# A helical minibinder against an Rrf2 family protein

The starting design is a 91-residue minibinder that lays its second helix across a bacterial Rrf2 family protein, with its third helix supporting from the side. All structures and binding outcomes here are computed predictions, with nothing measured at the bench.

Target sequence: MLLTREMDYALRILRALYLDGQLSAAAIAEKEHMPKAVTLKILKRLHAAGLVGSHRGPSGGYLIRRSCEELYLRDLFLALGDPVFVNRCQRPGYRCENRRPDSCGVCRELSRIQRALDGELRKTPLSAMFQEL

Starting binder: GEKEFKRLLKEFRAKFKEFKKIVKKIEKKGASPKDADKALDLKEELREIQFDILKELDKLIKEGGKEYEKYFKEVDEFDSVAEALRNALAQ

Here is the predicted structure of the unmutated complex.
């Protein structure tokens, strides 16, 4: 699946932090209508990836550490460890059981499509995605 | 509720056992295309089940079921094995 539930929730978390600034995990979960345990898990992954920071204490919470004007969907996919491939033959190290990849016309055409997808995932900064219309 | 949680946990445990086995095989012997595909399919399925379990755990704990807190550690173990798969496939 191109947009996983994890990716969808990560986008909701980043949107909440982008629009409102520093928020607790509970506040994010309430604002984005997400289970708190899921919100906490994804915040930990975003923190480990360097996309959010955290502060402890009564005025603590989470905040974005990277500029959303310089972040794209592809960056988020990579940060969560889920790079996007249009087919398994586009994965690094793939060995086709039926044919060699360099002689497969299907793999060549899917490589073109993969490059187009990668390009699209770098077009719109997250800040533009988070603006209300 | 508790009935849905138990159903999800049973499914999680069965798939996670298979997932751990195939990730260990990949770490030892490298990834065949078939093993890599199966592992990635299991990873996606397990992530979805994990989120559903976490949702049910939140409900049960909110209703006063403090005894359900112990299941977070078990369900979170998946994250470590999923990272191990990511590292093994990056070879």
């Amino acid at each position: 699946m191109l947009l996983t539930r994890e990716m969808d929730y990560a986008l909701r978390i980043l949107r909440a932090l982008y629009l409102d600034g520093q928020l607790s995990a509970a506040a994010i979960a309430e604002k984005e209508h997400m289970p708190k345990a899921v919100t906490l898990k994804i915040l930990k992954r975003l923190h480990a990836a360097g996309l959010v920071g955290s502060h402890r204490g009564p005025s603590g919470g989470y905040l974005i550490r990277r500029s959303c004007e310089e972040l794209y969907l592809r960056d988020l996919f990579l940060a969560l460890g889920d790079p996007v491939f249009v087919n398994r033959c586009q994965r690094p190290g793939y060995r086709c059981e039926n044919r060699r990849p360099d002689s497969c016309g299907v793999c060549r055409e899917l490589s073109r499509i993969q490059r187009a997808l990668d390009g699209e995932l770098r077009k719109t900064p997250l800040s533009a995605m988070f603006q209300e219309l | 509720g508790e009935k849905e949680f138990k159903r999800l946990l049973k499914e999680f445990r069965a798939k996670f056992k298979e997932f751990k086995k195939i990730v260990k095989k990949i770490e030892k012997k490298g990834a065949s295309p078939k093993d890599a595909d199966k592992a990635l399919d299991l990873k996606e399925e397990l992530r979805e089940i994990q989120f559903d379990i976490l949702k049910e755990l939140d409900k049960l704990i909110k209703e006063g079921g403090k005894e359900y807190e112990k299941y977070f550690k078990e369900v979170d173990e998946f994250d470590s094995v999923a990272e191990a798969l990511r590292n093994a496939l990056a070879q």

Midway along helix 2, the binder's Phe51 rests against the target's Arg5, Glu6, Tyr9, Val38 and Ile42. Salt bridges surround it: binder Glu48 and Asp52 pair with target Arg5, binder Arg47 with target Glu6, and Asp76 and Asp79 of helix 3 with target Lys41. At one end of helix 2, Pro33 meets the target's Tyr94 and Arg95. Toward the other, Asp58 hydrogen-bonds to the target backbone at Lys36 and Ala37.

Each mutant is built from the best design so far, the incumbent, and compared with it. Substitutions always refer to the binder.

## The middle of helix 2

The R47Q variant shows essentially unchanged predicted binding. Arg47 bridges to the target's Glu6 but also lies near the target's positively charged Arg45. Glutamine gives up both the attraction and the repulsion, only grazing target Glu6 and Lys41, so the two effects may roughly cancel. The starting design stays.

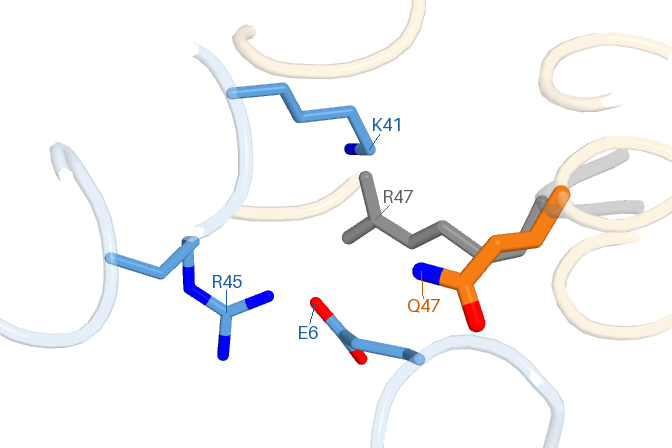
R47Q beside target Glu6, Lys41 and Arg45, with the old side chain in gray, the new one in orange and target residues in blue. These views use one predicted model apiece and draw its polar contacts as dashes; only those that persist from model to model count as bonds in the text.

Next comes F51V, and the result is a looser predicted binder than the incumbent. Of the patch that phenylalanine covers, valine touches only the target's Arg5. This short, branched side chain probably cannot reach far enough to cover Tyr9 and its neighbors, and it is dropped.

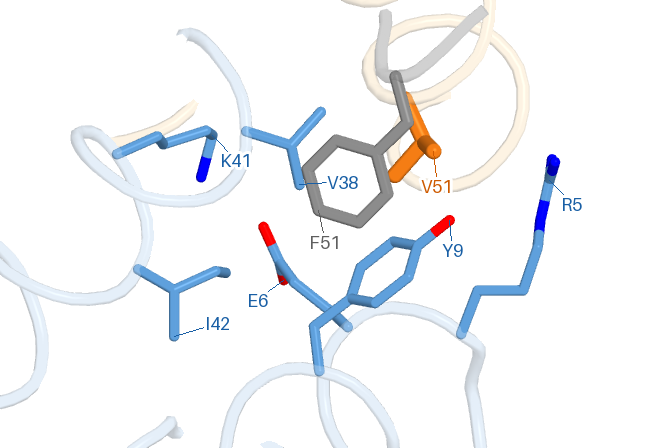
F51V with target Arg5, Glu6, Tyr9, Val38, Lys41 and Ile42.

The binder carrying F51L is predicted to outperform the incumbent. Leucine holds on to the target's Arg5, Glu6 and Tyr9, though not Val38 or Ile42. Binder Arg47 now leans against target Glu6, while binder Asp58 loses its backbone hydrogen bonds. The contacts alone do not explain the gain. Leucine reaches farther than valine and may fit more comfortably than a rigid ring. F51L is carried forward.

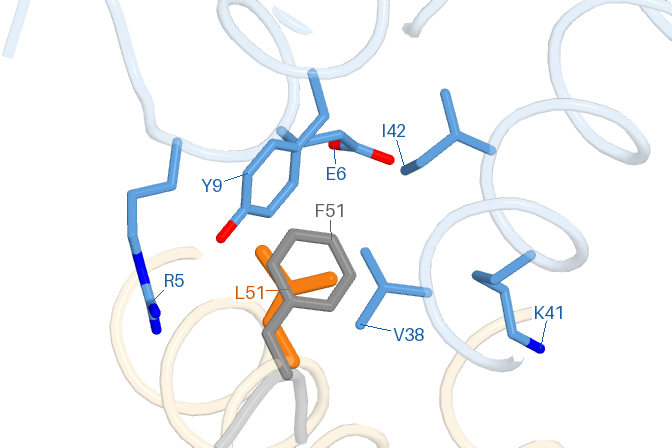
F51L among target Arg5, Glu6, Tyr9, Val38, Lys41 and Ile42.

So, R47I versus the incumbent: they are predicted to bind about the same. Isoleucine still lies against the target's Glu6, with neither the salt bridge nor the repulsion from target Arg45. Binder Gln50 gains a hydrogen bond to target Lys41 as binder Asp76 loses its bridge to it. The exchange looks even, and Arg47 stays.

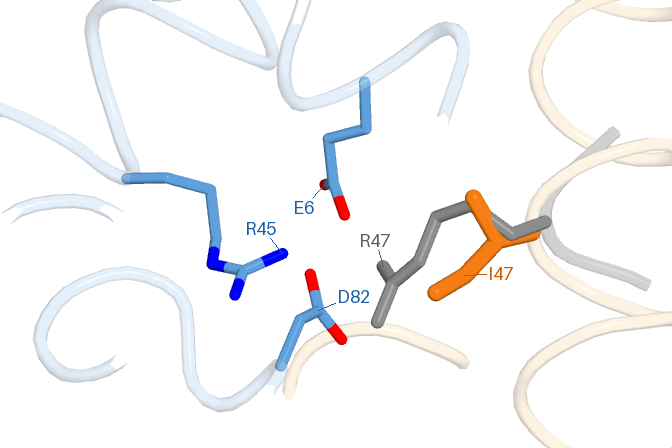
R47I near target Glu6, Arg45 and Asp82.

## Along the length of helix 2

The mutant combining P33M, Q50N and L51A shows greatly reduced predicted binding. It has no reliable placement on the target, so new contacts cannot be read. Alanine is too short to replace leucine against the target's Arg5, Glu6 and Tyr9, which would fit the valine result. However, the residues facing target Tyr94 and Lys41 change too, so the blame cannot be assigned. None is kept.

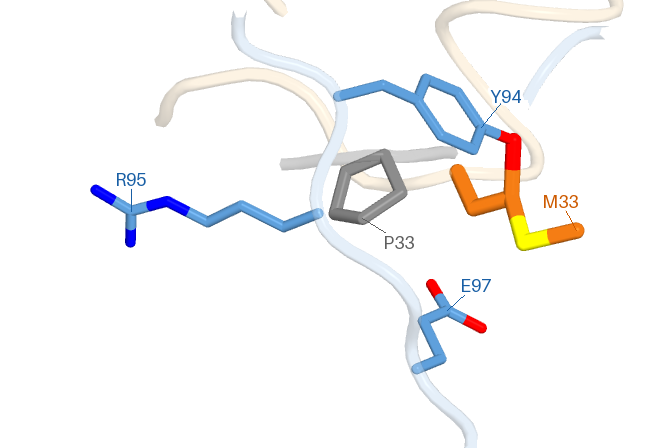
P33M with target Tyr94, Arg95 and Glu97.

With L40F and R47H together, the computed result is a looser binder. Phe40 makes fuller contact with the target's Arg91 than leucine does, and His47 swaps the salt bridge to target Glu6 for a hydrogen bond. Binder Asp79 loses some contact with target Lys41. These modest changes do not clearly explain the decline, and the pair is dropped.

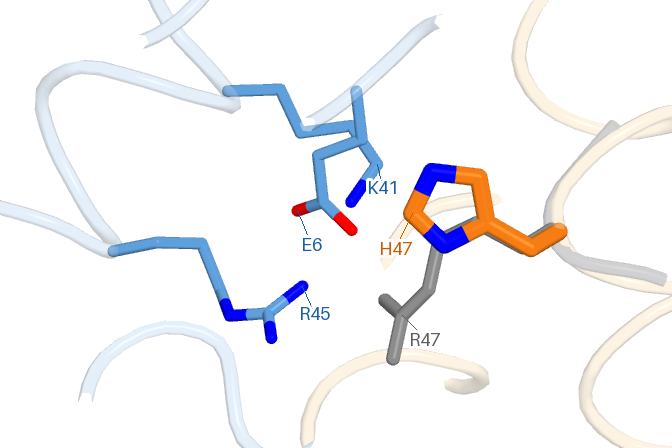
R47H beside target Glu6, Lys41 and Arg45.

Carrying P33E and L54H, the binder is expected to fall far short of the incumbent. Its position on the target is too uncertain to interpret. In the incumbent, Pro33 touches the target's Tyr94 and Arg95, and Leu54 covers target Val38 and Lys41. A polar histidine may suit that greasy contact poorly, though the glutamate could also be responsible. Both are discarded.

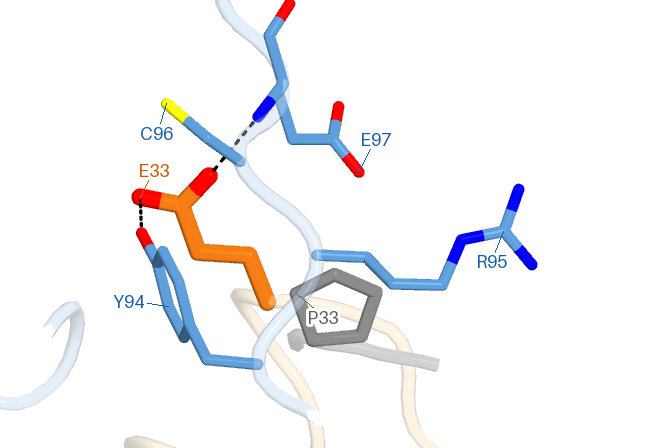
P33E with target Tyr94, Arg95, Cys96 and Glu97.

Set E48W plus K55F against the incumbent, and the mutant is predicted to bind far more weakly. Again, no dependable complex emerges. Tryptophan cannot reproduce Glu48's salt bridge to the target's Arg5, and phenylalanine replaces a flexible lysine lying against target Pro35. Lost charge pairing and added bulk are both plausible causes, and neither substitution is retained.

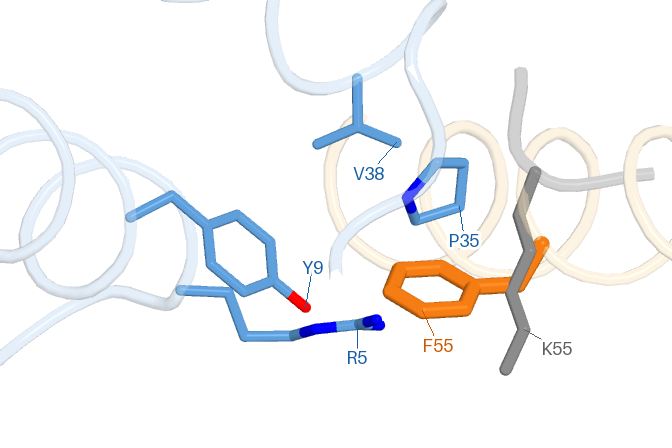
K55F with target Arg5, Tyr9, Pro35 and Val38.

The R47N variant shows about the same predicted binding as the incumbent. Asparagine hydrogen-bonds to the target's Glu6 without putting a positive charge near target Arg45. Around target Lys41, binder Gln50 and Leu51 gain contact while Asp76 and Asp79 lose some. Position 47 appears tolerant, and the incumbent stands.

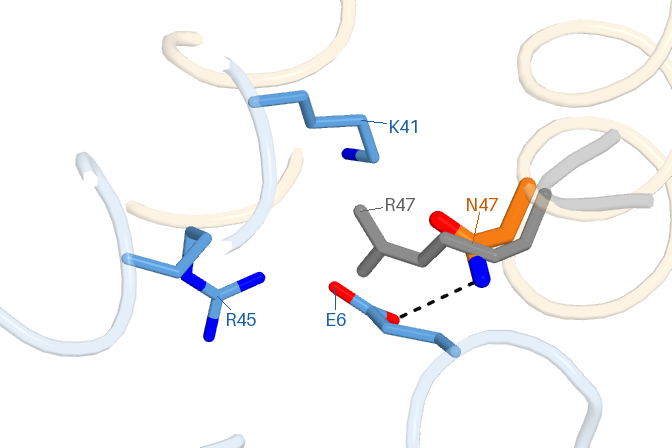
R47N near target Glu6, Lys41 and Arg45.

Here the substitutions are P33N, K43R and I49L, and they give a tighter predicted binder. Asn33 preserves proline's contact with the target's Tyr94 and Arg95 and adds a hydrogen bond to the Arg95 backbone, which a proline side chain cannot make. Arg43 keeps lysine's hydrogen bond to the target's Gly81 backbone and adds a salt bridge to target Asp82. Position 49 has no lasting target contact before or after. The new polar links are a reasonable explanation, but no substitution is tested alone. All three enter the incumbent.

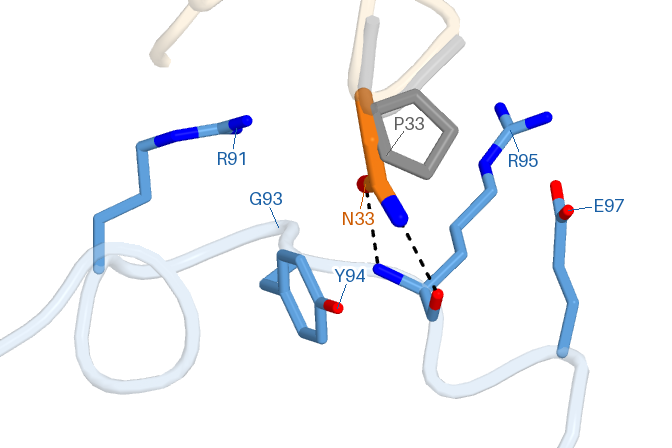
P33N beside target Arg91, Gly93, Tyr94, Arg95 and Glu97.

## Around the target's Lys41 and the flanking charges

The binder with D58S and D76Y is predicted to underperform the incumbent by a wide margin. Both new side chains hydrogen-bond to the target's Ala37 backbone, but Asp76's salt bridge to target Lys41 is gone. The binder also shifts, and its Glu48 loses a backbone hydrogen bond with target Arg5. Both substitutions remove negative charge from a lysine-rich region, which may matter more than the added bonds. The pair is rejected.

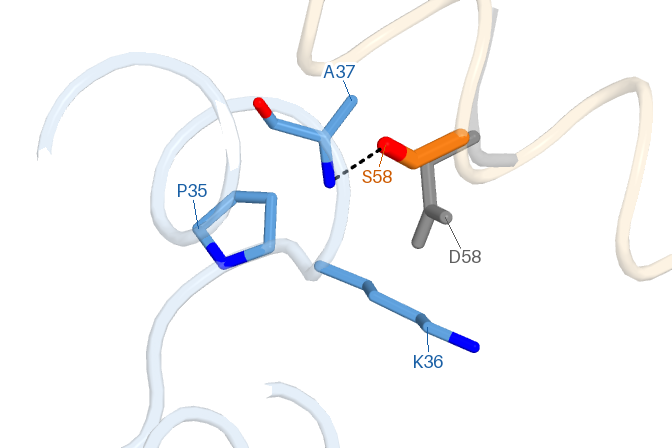
D58S with target Pro35, Lys36 and Ala37.

Q50E versus the incumbent: the mutant is predicted to bind more tightly. Glutamine merely rests against the target's Lys41. Glutamate, nearly identical in shape, keeps that contact and forms salt bridges to both Lys41 and Arg45 of the target. Binder Asp79 also picks up target Arg45, and binder Arg47 bonds to the target's Leu80 backbone. As a lone substitution, this is good evidence that the site favors negative charge. Glu50 is adopted.

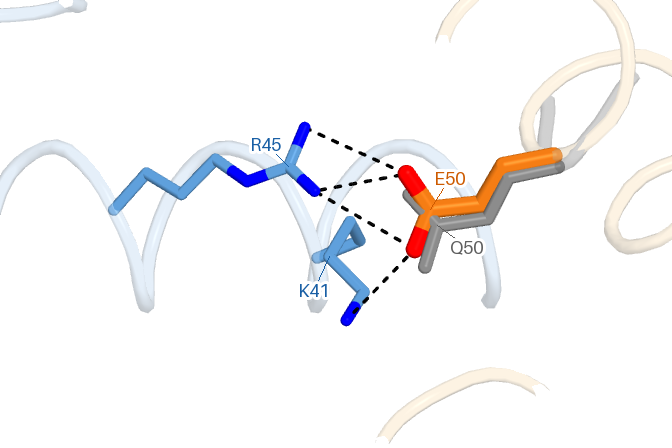
Q50E with target Lys41 and Arg45.

The D41Q, E50N and D58E mutant shows reduced predicted binding. Binder Gln41 loses aspartate's bridge to the target's Arg88, and Asn50 offers only a hydrogen bond to target Lys41 in place of glutamate's salt bridges. Glu58 does reach the target backbone at Lys36 and Ala37, but the lost charge pairs probably outweigh that. The incumbent remains.

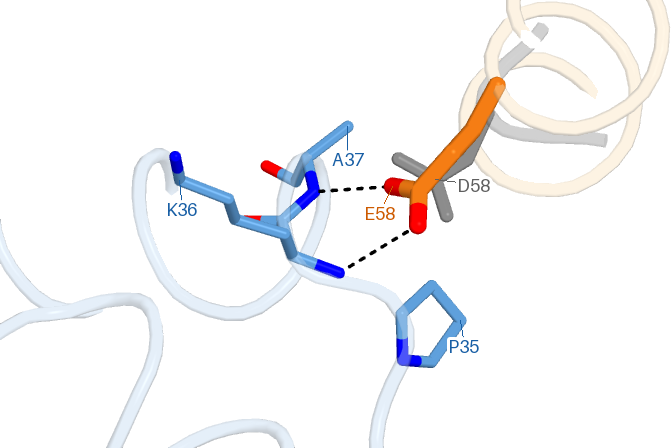
D58E beside target Pro35, Lys36 and Ala37.

Combining R43K, E44L and E50A yields a binder computed to be looser than the incumbent. Lys43 keeps arginine's links to the target's Gly81 and Asp82, and Leu44 gives up only a glancing contact with target Met1. Ala50 loses the bridges to target Lys41 and Arg45, and binder Asp76 and Asp79 each lose a bridge to that same pair. Position 50 is the likeliest cause, although it is not isolated here. The set is dropped.

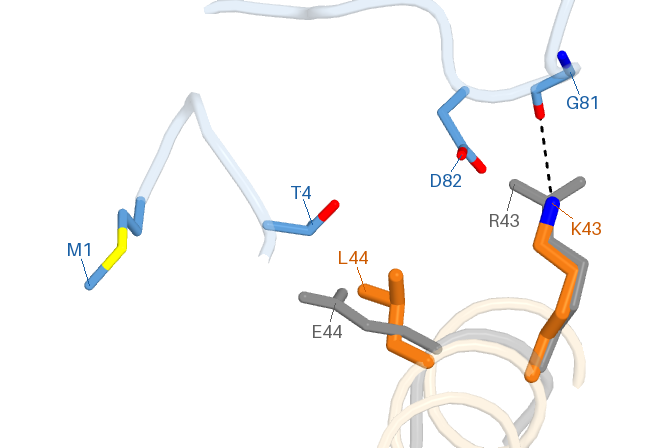
R43K and E44L with target Met1, Thr4, Gly81 and Asp82.

With D41W, D52Y and R86Y, the binder is predicted to trail the incumbent badly. Trp41 and Tyr86 find no stable partner, forfeiting a salt bridge to the target's Arg88 and a hydrogen bond to its Leu78 backbone. Tyr52 touches and hydrogen-bonds to target Arg5, but lacks aspartate's charge. Large aromatics seem to be poor replacements for this set of polar contacts, and none is kept.

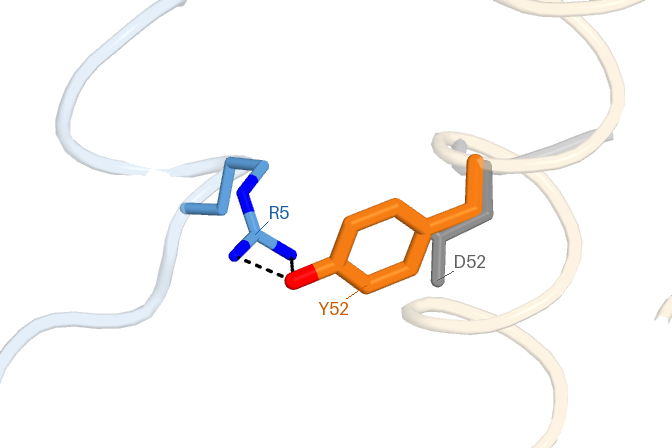
D52Y beside target Arg5.

## The patch near the target's Glu6 and Arg45, and the binder's outer surface

R47N, now in the Glu50 background, versus the incumbent: predicted binding is about equal. Asparagine hydrogen-bonds to the target's Glu6 and Arg45, replacing arginine's salt bridge to Glu6, its bond to the target's Leu80 backbone and its repulsion from Arg45. This again looks like an even trade, so Arg47 stays.

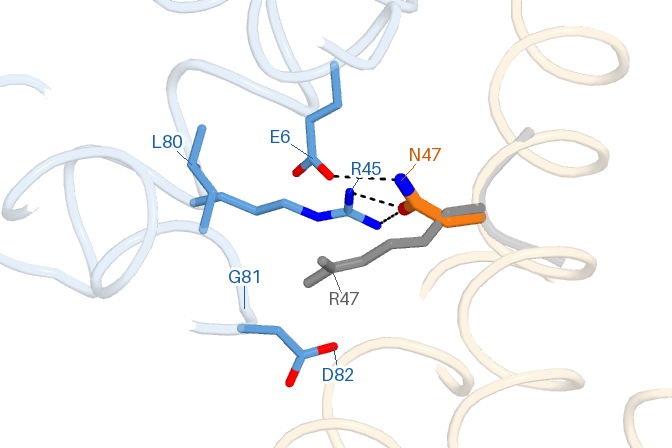
R47N with target Glu6, Arg45, Leu80, Gly81 and Asp82.

The R47I and K62D mutant shows improved predicted binding. Ile47 lies against the target's Glu6 and removes the like charge beside target Arg45. Binder Arg43 leaves target Asp82, settles against Gly81 and takes over the bond to the Leu80 backbone, while binder Leu51 reaches target Val38.

Position 62 has no persistent target contact as either lysine or aspartate, but the charge reversal may help at a distance against this basic surface. R47I alone made little difference in an earlier background, so the gain could come from K62D, the changed surroundings or the combination. Both are carried forward.

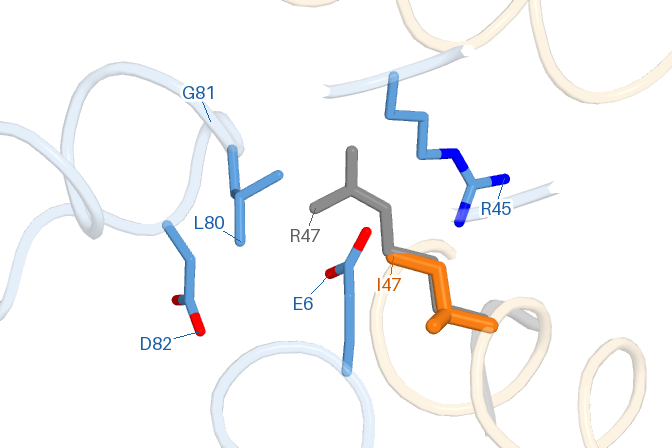
R47I among target Glu6, Arg45, Leu80, Gly81 and Asp82.

With D79T alone, the predicted result is a looser binder than the incumbent. Asp79 bridges to the target's Lys41, Lys44 and Arg45, whereas neutral threonine only brushes Lys41. Binder Glu50 and Asp76 also lose bridges, to target Arg45 and Lys41 respectively, suggesting that these acids work as a network. A new bridge from binder Asp62 to target Lys36 apparently does not compensate, and Asp79 stays.

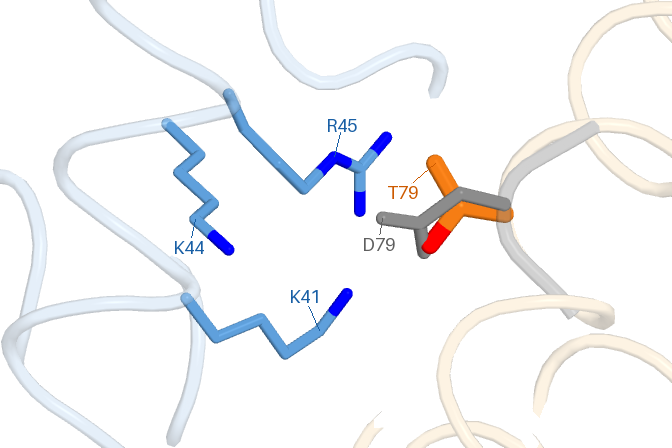
D79T with target Lys41, Lys44 and Arg45.

The binder carrying K38R and E63A is predicted to roughly match the incumbent. Neither position engages the target consistently before or after, which fits the lack of effect. Binder Asp79 loses its bridge to target Lys44 at no evident cost. The incumbent is retained.

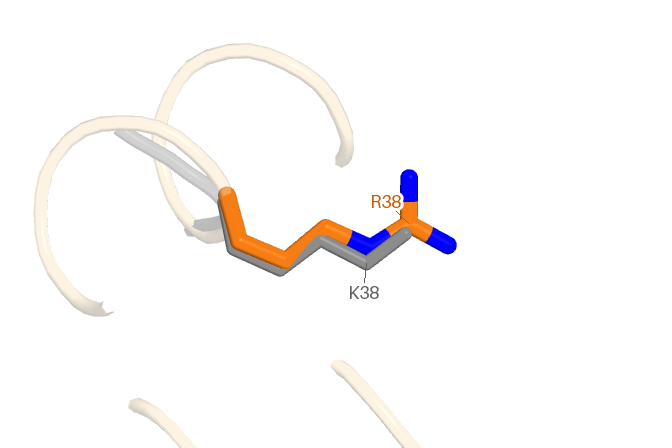
K38R, with no target residue close enough to be drawn.

## What this target wants from a binder

The best design carries P33N, K43R, R47I, I49L, Q50E, F51L and K62D. It is predicted to bind far better than the start, with a confidently modelled interface.

Final binder: GEKEFKRLLKEFRAKFKEFKKIVKKIEKKGASNKDADKALDLREELIELELDILKELDKLIDEGGKEYEKYFKEVDEFDSVAEALRNALAQ

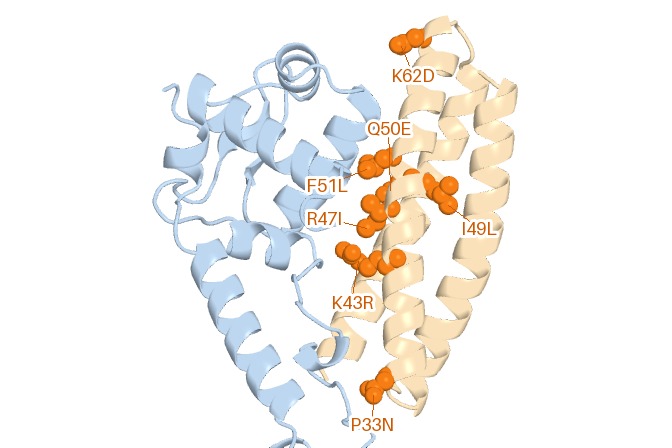
The final complex, with the target in pale blue, the binder in pale orange and side chains that differ from the start as orange spheres.

The predictions favor a compact hydrophobic center surrounded by acids. At binder position 51, leucine suits the target's Arg5, Glu6, Tyr9 and Val38 better than phenylalanine or valine does. Binder Leu54 continues that surface over target Ala37, Val38 and Lys41.

The clearest charge preference is for binder Glu50 and Asp79, joined by Asp76, facing the basic helix that carries the target's Lys41 and Arg45. Binder Glu48 and Asp52 hold target Arg5, while Asp37 and Asp41 hold target Arg88, although the evidence for keeping those acids is less direct. The favored design also hydrogen-bonds to the target backbone through Asn33, Arg43, Asp58 and Arg86. Position 47 accepts several neutral side chains and does not appear to need its salt bridge.

The predictions argue against shrinking position 51 to valine or alanine, neutralizing the acids around the target's Lys41, and replacing several charged interface residues with bulky aromatics.